# A nanobody on a STAS domain-containing protein, edit by edit

The target is a STAS domain-containing protein, and the binder is a nanobody (VHH) that reads it mostly through its third loop, CDR3. Nothing here was measured in a lab: the structures are computed, and each edit's effect is called from a structure prediction model's own judgement of the interface.

Target sequence: MTTKLAVRNPGVLELIGNVDRDTVPELWKNIQSVNFDLPEMELALDKVKRFDSAGLVMLIHLLEHAKNRKCHIMLSFVPDELKILFQLYNVESVIEKHI

Starting nanobody: QVQLQESGGGLVQAGGSLRLSCAASGNVDGLDWFGWYRQAPGKERELVASILGDEYTKYADSVKGRFTISRDNAKNTVYLQMNSLKPEDTAVYYCAAGSFDLDFDDPSKYKEKDYWGQGTQVTVSS

In silico complex, binder last:
Amino acid sequence: MTTKLAVRNPGVLELIGNVDRDTVPELWKNIQSVNFDLPEMELALDKVKRFDSAGLVMLIHLLEHAKNRKCHIMLSFVPDELKILFQLYNVESVIEKHI
Amino acid sequence: QVQLQESGGGLVQAGGSLRLSCAASGNVDGLDWFGWYRQAPGKERELVASILGDEYTKYADSVKGRFTISRDNAKNTVYLQMNSLKPEDTAVYYCAAGSFDLDFDDPSKYKEKDYWGQGTQVTVSS
Repeated sequence: MTTKLAVRNPGVLELIGNVDRDTVPELWKNIQSVNFDLPEMELALDKVKRFDSAGLVMLIHLLEHAKNRKCHIMLSFVPDELKILFQLYNVESVIEKHI
Repeated sequence: QVQLQESGGGLVQAGGSLRLSCAASGNVDGLDWFGWYRQAPGKERELVASILGDEYTKYADSVKGRFTISRDNAKNTVYLQMNSLKPEDTAVYYCAAGSFDLDFDDPSKYKEKDYWGQGTQVTVSS
């Protein structure tokens, strides 16, 4: 049940649990301790249980955080429902480079 | 439960400026997205600018560099600063706000909140 960003494999990260307004503050502290030391890494979403609009804000911050460290994140296991929300919330131009 | 009230519209000469405000009231917790739309007579409503969270903004190409969206969380208010106005900017401007909650274990629990203001007229004369 603990929400976190974890290393799944070398070069592969995963988000686990509820990614929402209640969990994002602590999750962001966890993200700051993760190493983004490869030029490209995968972020798997297949273990996310819930995702709200605060989670979307956090996801974009995470992509930016990695980019500032010269790490390009590629998202994997992105549910179709979430892809629709990227368009509805006008972040498709930011996200499309990461799918 | 959420009410959006636009203000700041009016008549202005081309080249002038206006600042629109959208005050949100009611149960405003959890609103993460705000947008300004406009609808000119005989045209479809179009997105002008949006902001997600505090910083992630998007603009229609026709207004980029002239309009700025911003948000004041302490006042629960979103602004649209409109500079270098053109007659083509004449429209009713609507504020919108929204949020979502997606449950991947049970998609039938998807929730979306979507709120709209009544609109404010902006008229730009040549």

Residues are numbered sequentially along each chain, not by an antibody scheme.

In the starting design, CDR3 lies across the target's strand residues R50, F51 and D52 and reaches helix residues such as S53, L56, L82 and L85. Binder F100 packs on F51, D52, S53, L56, L85 and Y89 of the target, while binder D101 forms a salt bridge with the target's R50. L102 and F104 add nonpolar contacts and pair through their backbones with target F51 and K49. CDR1 contributes D32, at the target's S53 and A54, and W33, at Y89. CDR2 contributes S50, L52, Y56 and K58, which spread over the target's L56, V57, I60, H61, E64 and N90.

## 1. E55Q

E55 sits in CDR2 at the edge of the interface, where it only grazes the target's H61. The edit swaps its acid for a neutral amide of similar size. The prediction hardly separates this design from the parent, which stays in place. Q55 now hydrogen-bonds to H61, and binder L52 also reaches the target's V91. A contact at this rim probably adds little to what the core already supplies.

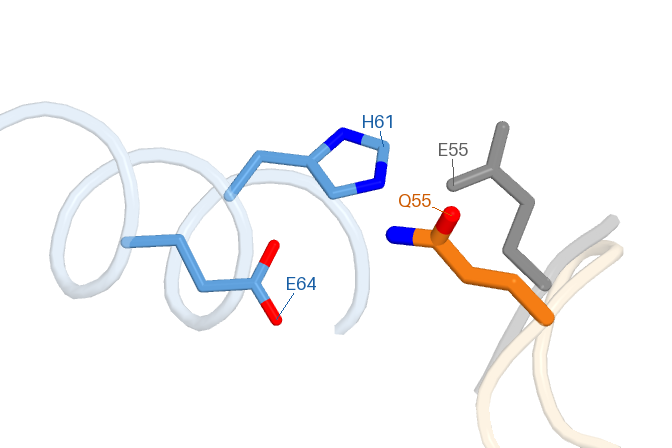
E55Q in close-up, with the target's H61 and E64; the old side chain is gray, the new one orange and the target's residues blue. The close-ups each come from a single predicted structure, whose polar contacts are dashed; the discussion ignores those that don't recur across predictions.

## 2. D32S/L52E/L102E/F104W

Four positions change together. D32 hydrogen-bonds to the target's S53 and to the backbone of A54; L52 packs on L56 and V57; L102 covers E81, L82 and L85; F104 rests on V48, K49, F51 and P79. This design ranks far lower than the parent, which is kept. The model no longer places the binder with confidence, so there are no new contacts to read. Two acids replacing leucines on nonpolar target side chains are a likely problem, but the four effects cannot be separated.

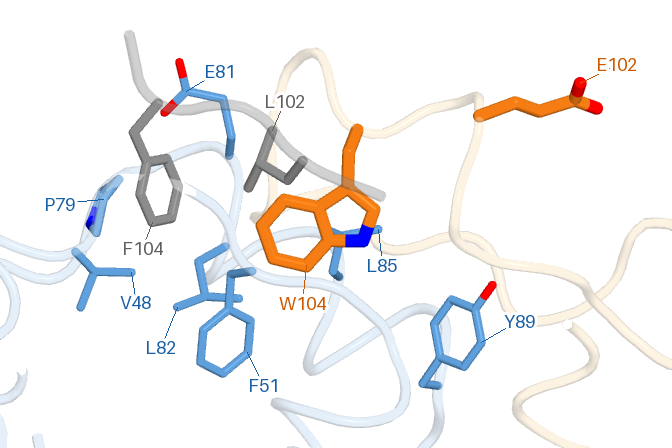
F104W and L102E laid onto the earlier design's pose, with the target's V48, F51, P79, E81, L82, L85 and Y89.

## 3. F100N

F100 is the CDR3 aromatic that packs on the target's F51, D52, S53, L56, L85 and Y89, and its backbone pairs with that of S53. Asparagine is smaller and polar. Predicted affinity decreases sharply, and the parent remains. No trustworthy pose comes back. With only one residue changed, the loss traces to this position, probably because asparagine cannot replace the ring's broad nonpolar surface.

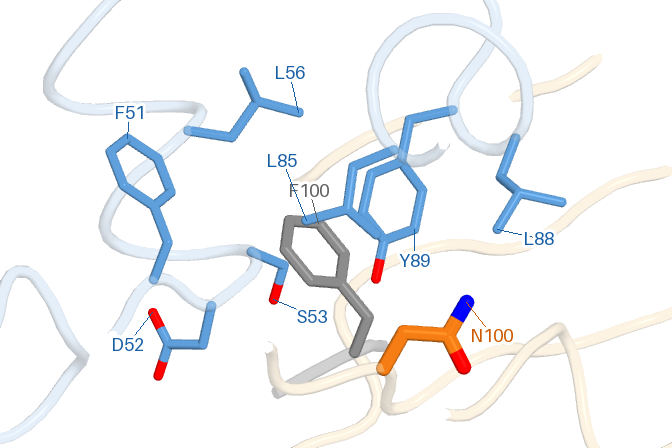
F100N in close-up, with the target's F51, D52, S53, L56, L85, L88 and Y89.

## 4. F104L

F104 packs on the target's V48, K49, F51 and P79, and its backbone pairs with K49. Leucine keeps the side chain nonpolar but makes it smaller and removes the ring. The edit is predicted to improve binding, and L104 is carried forward in the new parent. L104 still packs on V48, K49 and P79 and keeps the backbone pairing, though it gives up F51; binder D32 now also packs on A54. Leucine evidently suits this nonpolar spot, but the contacts do not show why it beats phenylalanine.

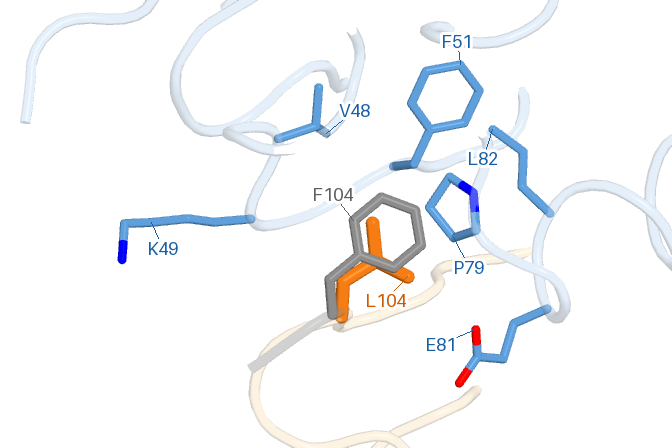
F104L in close-up, with the target's V48, K49, F51, P79, E81 and L82.

## 5. G53R/D103F/L104D/D105N

In the parent, G53 just brushes the target's V57, and D103 lies close to K49 and R50 with little contact. L104 packs on V48, K49 and P79, and D105 forms a salt bridge with K49. The set comes out far behind in the prediction and is dropped. The pose is lost, so no replacement contacts can be described. The edits place an acid where a nonpolar side chain packed and remove two acids near basic target residues; either could hurt, and the design does not say which does.

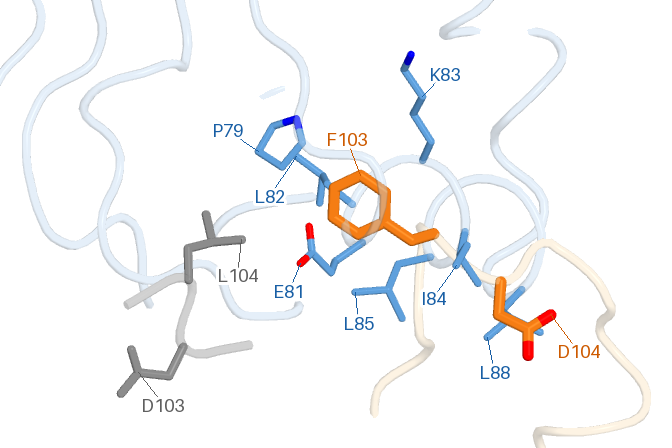
D103F and L104D laid onto the earlier design's pose, with the target's P79, E81, L82, K83, I84, L85 and L88.

## 6. Y56R/G98A/F100E/D105P

Y56 packs on the target's I60, H61 and E64 and hydrogen-bonds to H61. G98 lightly touches Y89, F100 fills its large contact area from F51 to Y89, and D105 holds its salt bridge with K49. Together the edits are predicted to impair binding severely, so the parent stands. Again the model gives no reliable placement. An acid in place of F100 is a plausible contributor, since charge is costly to bury against nonpolar side chains, but the blame is shared among four edits.

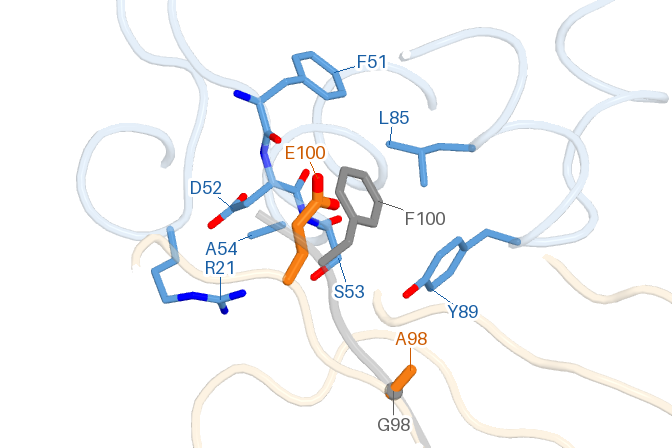
F100E and G98A laid onto the earlier design's pose, with the target's R21, F51, D52, S53, A54, L85 and Y89.

## 7. G98R/D105G/S108V/Y110L

All four edits fall in CDR3. G98 barely meets the target's Y89, D105 has its salt bridge with K49, S108 has no steady contact, and Y110 packs on L85. The combination ranks higher than the parent, and all four edits are carried forward.

R98 hydrogen-bonds to the backbone of the target's L88 and packs on Y89. V108 packs on E81, and L110 keeps the contact with L85. G105 only skims K49, so that salt bridge is gone. Elsewhere, the backbones of binder G30 and F100 gain hydrogen bonds to S53 and Y89, and L102 trades L85 for F51, while Y56 loses E64 and D101 loses its packing on D52. The new arginine contacts may outweigh the lost salt bridge, though no single edit can claim the gain.

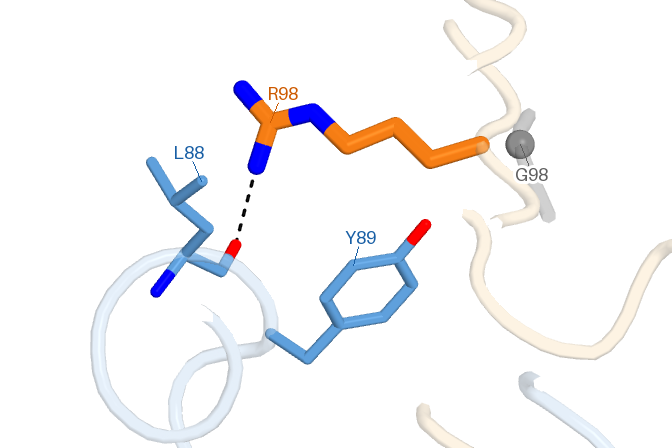
G98R in close-up, with the target's L88 and Y89.

## 8. K58Y

K58, in CDR2, packs on the target's N90. Tyrosine exchanges a flexible, charged chain for an aromatic ring. This design comes out ahead in the prediction, and Y58 joins the parent. It still packs on N90, while binder L52 gains V91 and Y56 regains E64. A flat ring may simply cover N90 better than a lysine chain does.

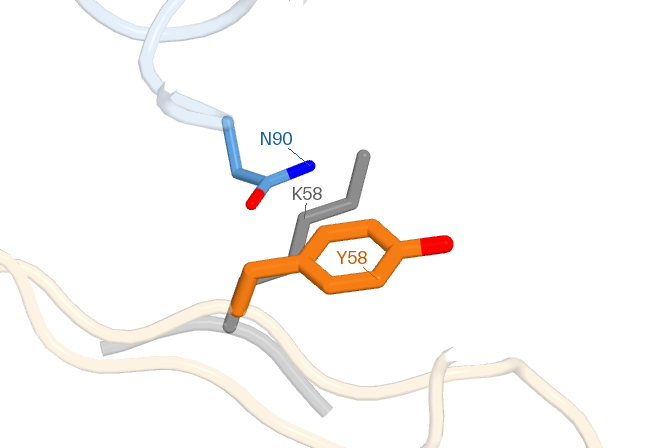
K58Y in close-up, with the target's N90.

## 9. S50T/R98M/S99A/L104R

S50 hydrogen-bonds to the target's N90, and R98 to the backbone of L88 while packing on Y89. The backbone of S99 hydrogen-bonds to Y89, and L104 packs on V48 and P79. Predicted affinity drops a long way, and the parent is retained.

T50, M98 and A99 merely graze their old partners. R104 hydrogen-bonds to the backbones of D46 and V48 and keeps the pairing with K49, but no longer packs on V48 or P79. Hydrogen bonds from binder G30 to S53 and from W33 to N90 also vanish. Placing another positive charge near K49 may be unfavorable, though the weakened contacts at the other three positions could matter as much.

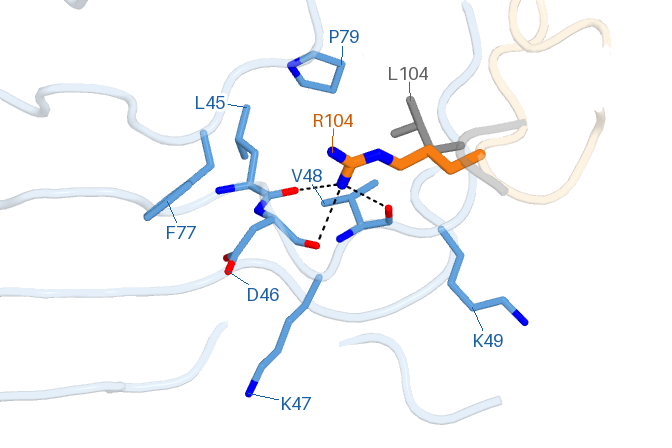
L104R in close-up, with the target's L45, D46, K47, V48, K49, F77 and P79.

## 10. S50Y

Here S50, with its hydrogen bond to the target's N90, changes alone, to a much larger aromatic. The design ranks far lower, and S50 stays. Y50 does make contacts: it hydrogen-bonds to the backbone of N90 and packs on N90 and V91, and binder L47 packs on N90 too. In exchange, W33 loses its hydrogen bond to N90, L52 loses V91 and Y58 loses N90. The likeliest reading is that the bulky ring crowds out its neighbors.

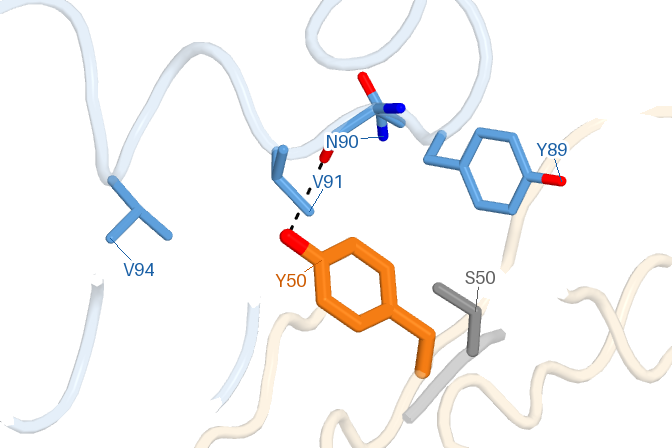
S50Y in close-up, with the target's Y89, N90, V91 and V94.

## 11. S50T/Y56S/S99A/L102V

S50 bonds to the target's N90, and Y56 packs on I60, H61 and E64 with hydrogen bonds to H61 and E64. The S99 backbone bonds to Y89, and L102 packs on F51, E81 and L82 while pairing with F51 through its backbone. The set falls far behind the parent, which is unchanged. No dependable pose survives. Trimming Y56 and L102 removes nonpolar surface, a plausible cause that this combination cannot prove.

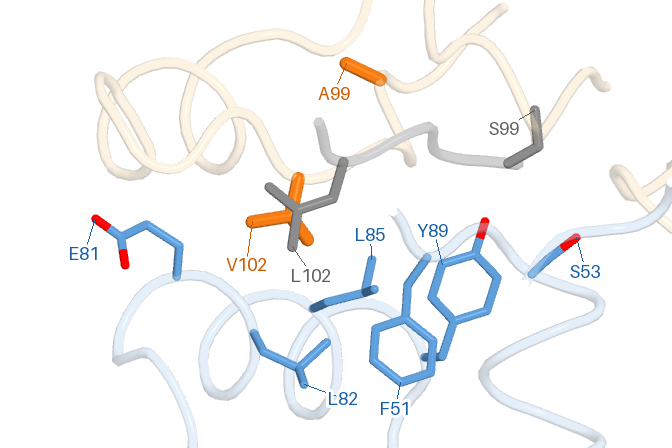
L102V and S99A in close-up, with the target's F51, S53, E81, L82, L85 and Y89.

## 12. R98N/F100V/V108I/L110I

R98 and F100 hold the contacts already described, including backbone hydrogen bonds from F100 to the target's S53 and Y89; V108 packs on E81 and L110 on L85. The prediction places this design below the parent, which is kept.

N98 stays on Y89 with a hydrogen bond but loses L88. V100 keeps only L85 and Y89, without either backbone bond. I108 touches nothing steadily, whereas I110 packs on E81, I84 and L85. W33 and S99 lose their hydrogen bonds, despite small packing gains by L52, L102 and K109. The smaller side chain at position 100 probably contributes, but it was not tested alone.

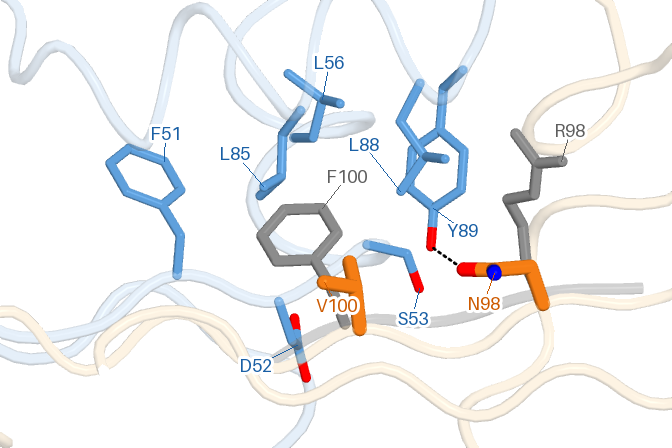
F100V and R98N in close-up, with the target's F51, D52, S53, L56, L85, L88 and Y89.

## 13. R98K

R98 hydrogen-bonds to the backbone of the target's L88 and packs on Y89. Lysine keeps the positive charge and the length. The two designs are close to level in the prediction, and the parent keeps R98. K98 reproduces both contacts. Nearby, K109 gains E81, while L104 loses V48 and V108 loses E81. A long, basic side chain seems to be what matters here, more than arginine itself.

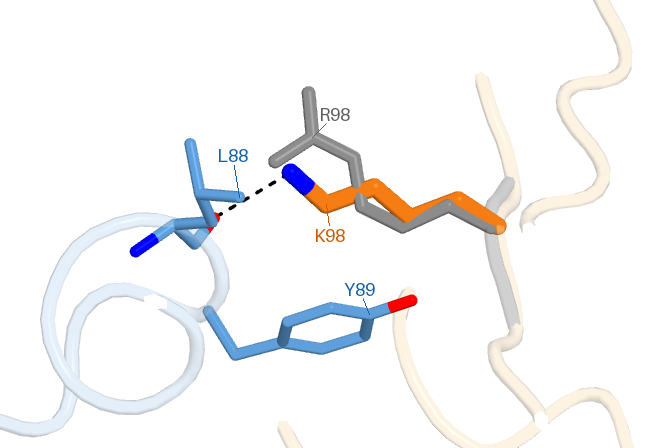
R98K in close-up, with the target's L88 and Y89.

## 14. Y56R

Y56 packs on the target's I60, H61 and E64 and hydrogen-bonds to H61 and E64. Arginine, seen earlier only in a group, now stands alone. Binding is predicted to suffer badly, and Y56 remains. The pose can no longer be trusted. A positive charge should suit E64, so the loss of the aromatic ring is the likelier trouble.

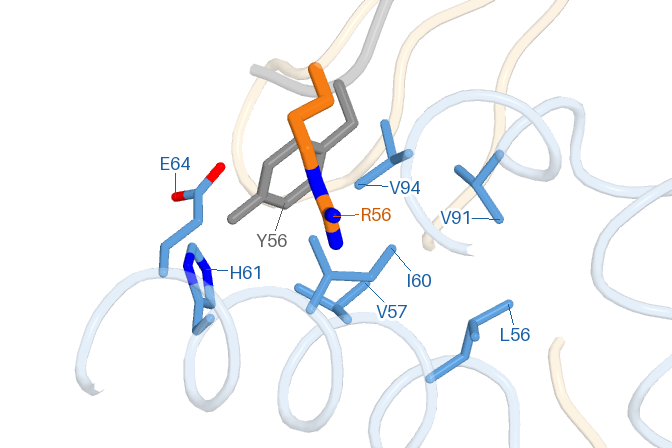
Y56R laid onto the earlier design's pose, with the target's L56, V57, I60, H61, E64, V91 and V94.

## 15. L102T

L102 packs on the target's F51, E81 and L82, and its backbone pairs with F51. Threonine is shorter and more polar. Predicted affinity decreases steeply, leaving the parent as it was. T102 keeps the backbone pairing but none of the packing. Hydrogen bonds from W33 to N90, S99 to Y89 and F100 to S53 disappear as well. The backbone pairing is evidently not enough without leucine's nonpolar bulk.

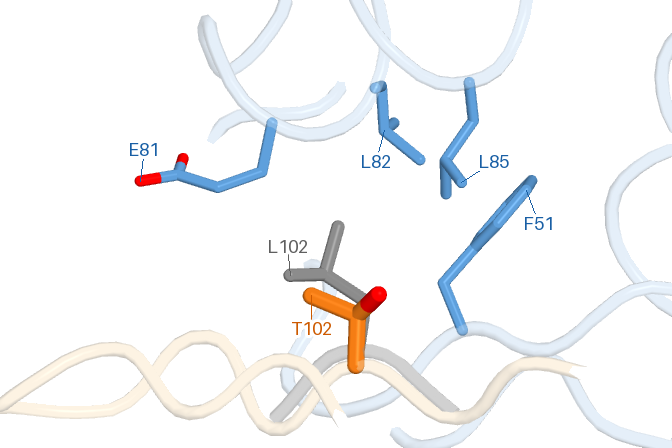
L102T in close-up, with the target's F51, E81, L82 and L85.

## 16. Y58H

Y58 packs on the target's N90. Histidine is a smaller ring, but still aromatic. The prediction sees no real difference, and Y58 is kept. H58 packs on N90 just as tyrosine did, which suggests that either aromatic ring can cover this residue.

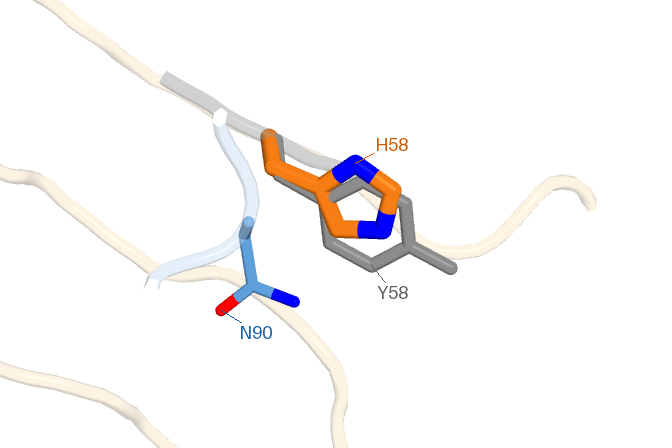
Y58H in close-up, with the target's N90.

## 17. F100W

F100 packs on the target's F51, D52, S53, L56, L85 and Y89, with backbone hydrogen bonds to S53 and Y89. Tryptophan is aromatic too, but larger. This design ranks lower than the parent, and F100 stays. W100 packs only on L88 and Y89 and keeps the backbone bond to Y89, but not the one to S53; S99 loses its bond to Y89. The larger ring probably does not fit where phenylalanine does.

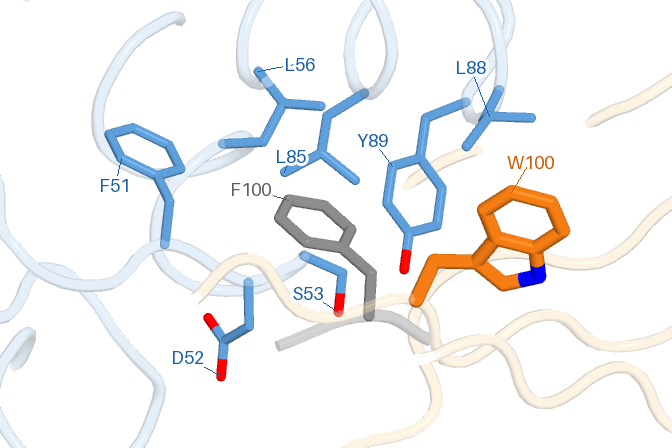
F100W in close-up, with the target's F51, D52, S53, L56, L85, L88 and Y89.

## The best design

The best design is the parent set by K58Y, which also carries F104L, G98R, D105G, S108V and Y110L. It is predicted to bind far better than the starting nanobody, with a confident modelled interface.

Final nanobody: QVQLQESGGGLVQAGGSLRLSCAASGNVDGLDWFGWYRQAPGKERELVASILGDEYTYYADSVKGRFTISRDNAKNTVYLQMNSLKPEDTAVYYCAARSFDLDLGDPVKLKEKDYWGQGTQVTVSS

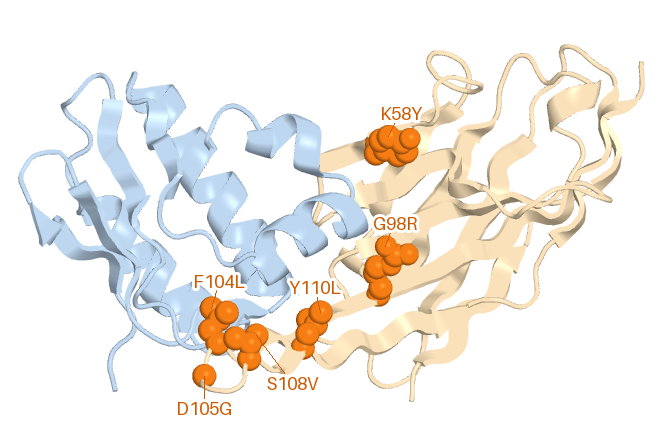
The whole final complex, with the target in pale blue, the binder in pale orange and the side chains that differ from the start as orange spheres.

## What this target wants from a binder

The predictions favor a nonpolar CDR3 core. Position 100 wants phenylalanine: asparagine and tryptophan both lose on their own, and glutamate and valine appear only in losing groups. Position 102 wants leucine, since threonine alone costs a great deal. At 104, leucine is favored over phenylalanine; aspartate, arginine and tryptophan there were seen only in losing groups.

Around that core, position 56 needs tyrosine's ring against the target's I60, H61 and E64, and arginine is a poor substitute. Position 58 favors an aromatic over N90, with tyrosine and histidine about equal. Position 50 should stay small: tyrosine fails alone, and threonine is doubtful, having failed only in company. At 98, a long basic side chain reaches L88 and Y89, and arginine and lysine serve equally well.

Acids at 101 and 103 form salt bridges with the target's R50 in the final model and look worth keeping, though neither was tested alone. The one from D105 to K49 seems dispensable, since it was lost within a winning group. Position 55 tolerates a neutral side chain without a clear gain. Above all, the predictions advise against polar or charged side chains in the nonpolar core, and against judging an edit by its new contacts alone: Y50 made several and still fell far behind.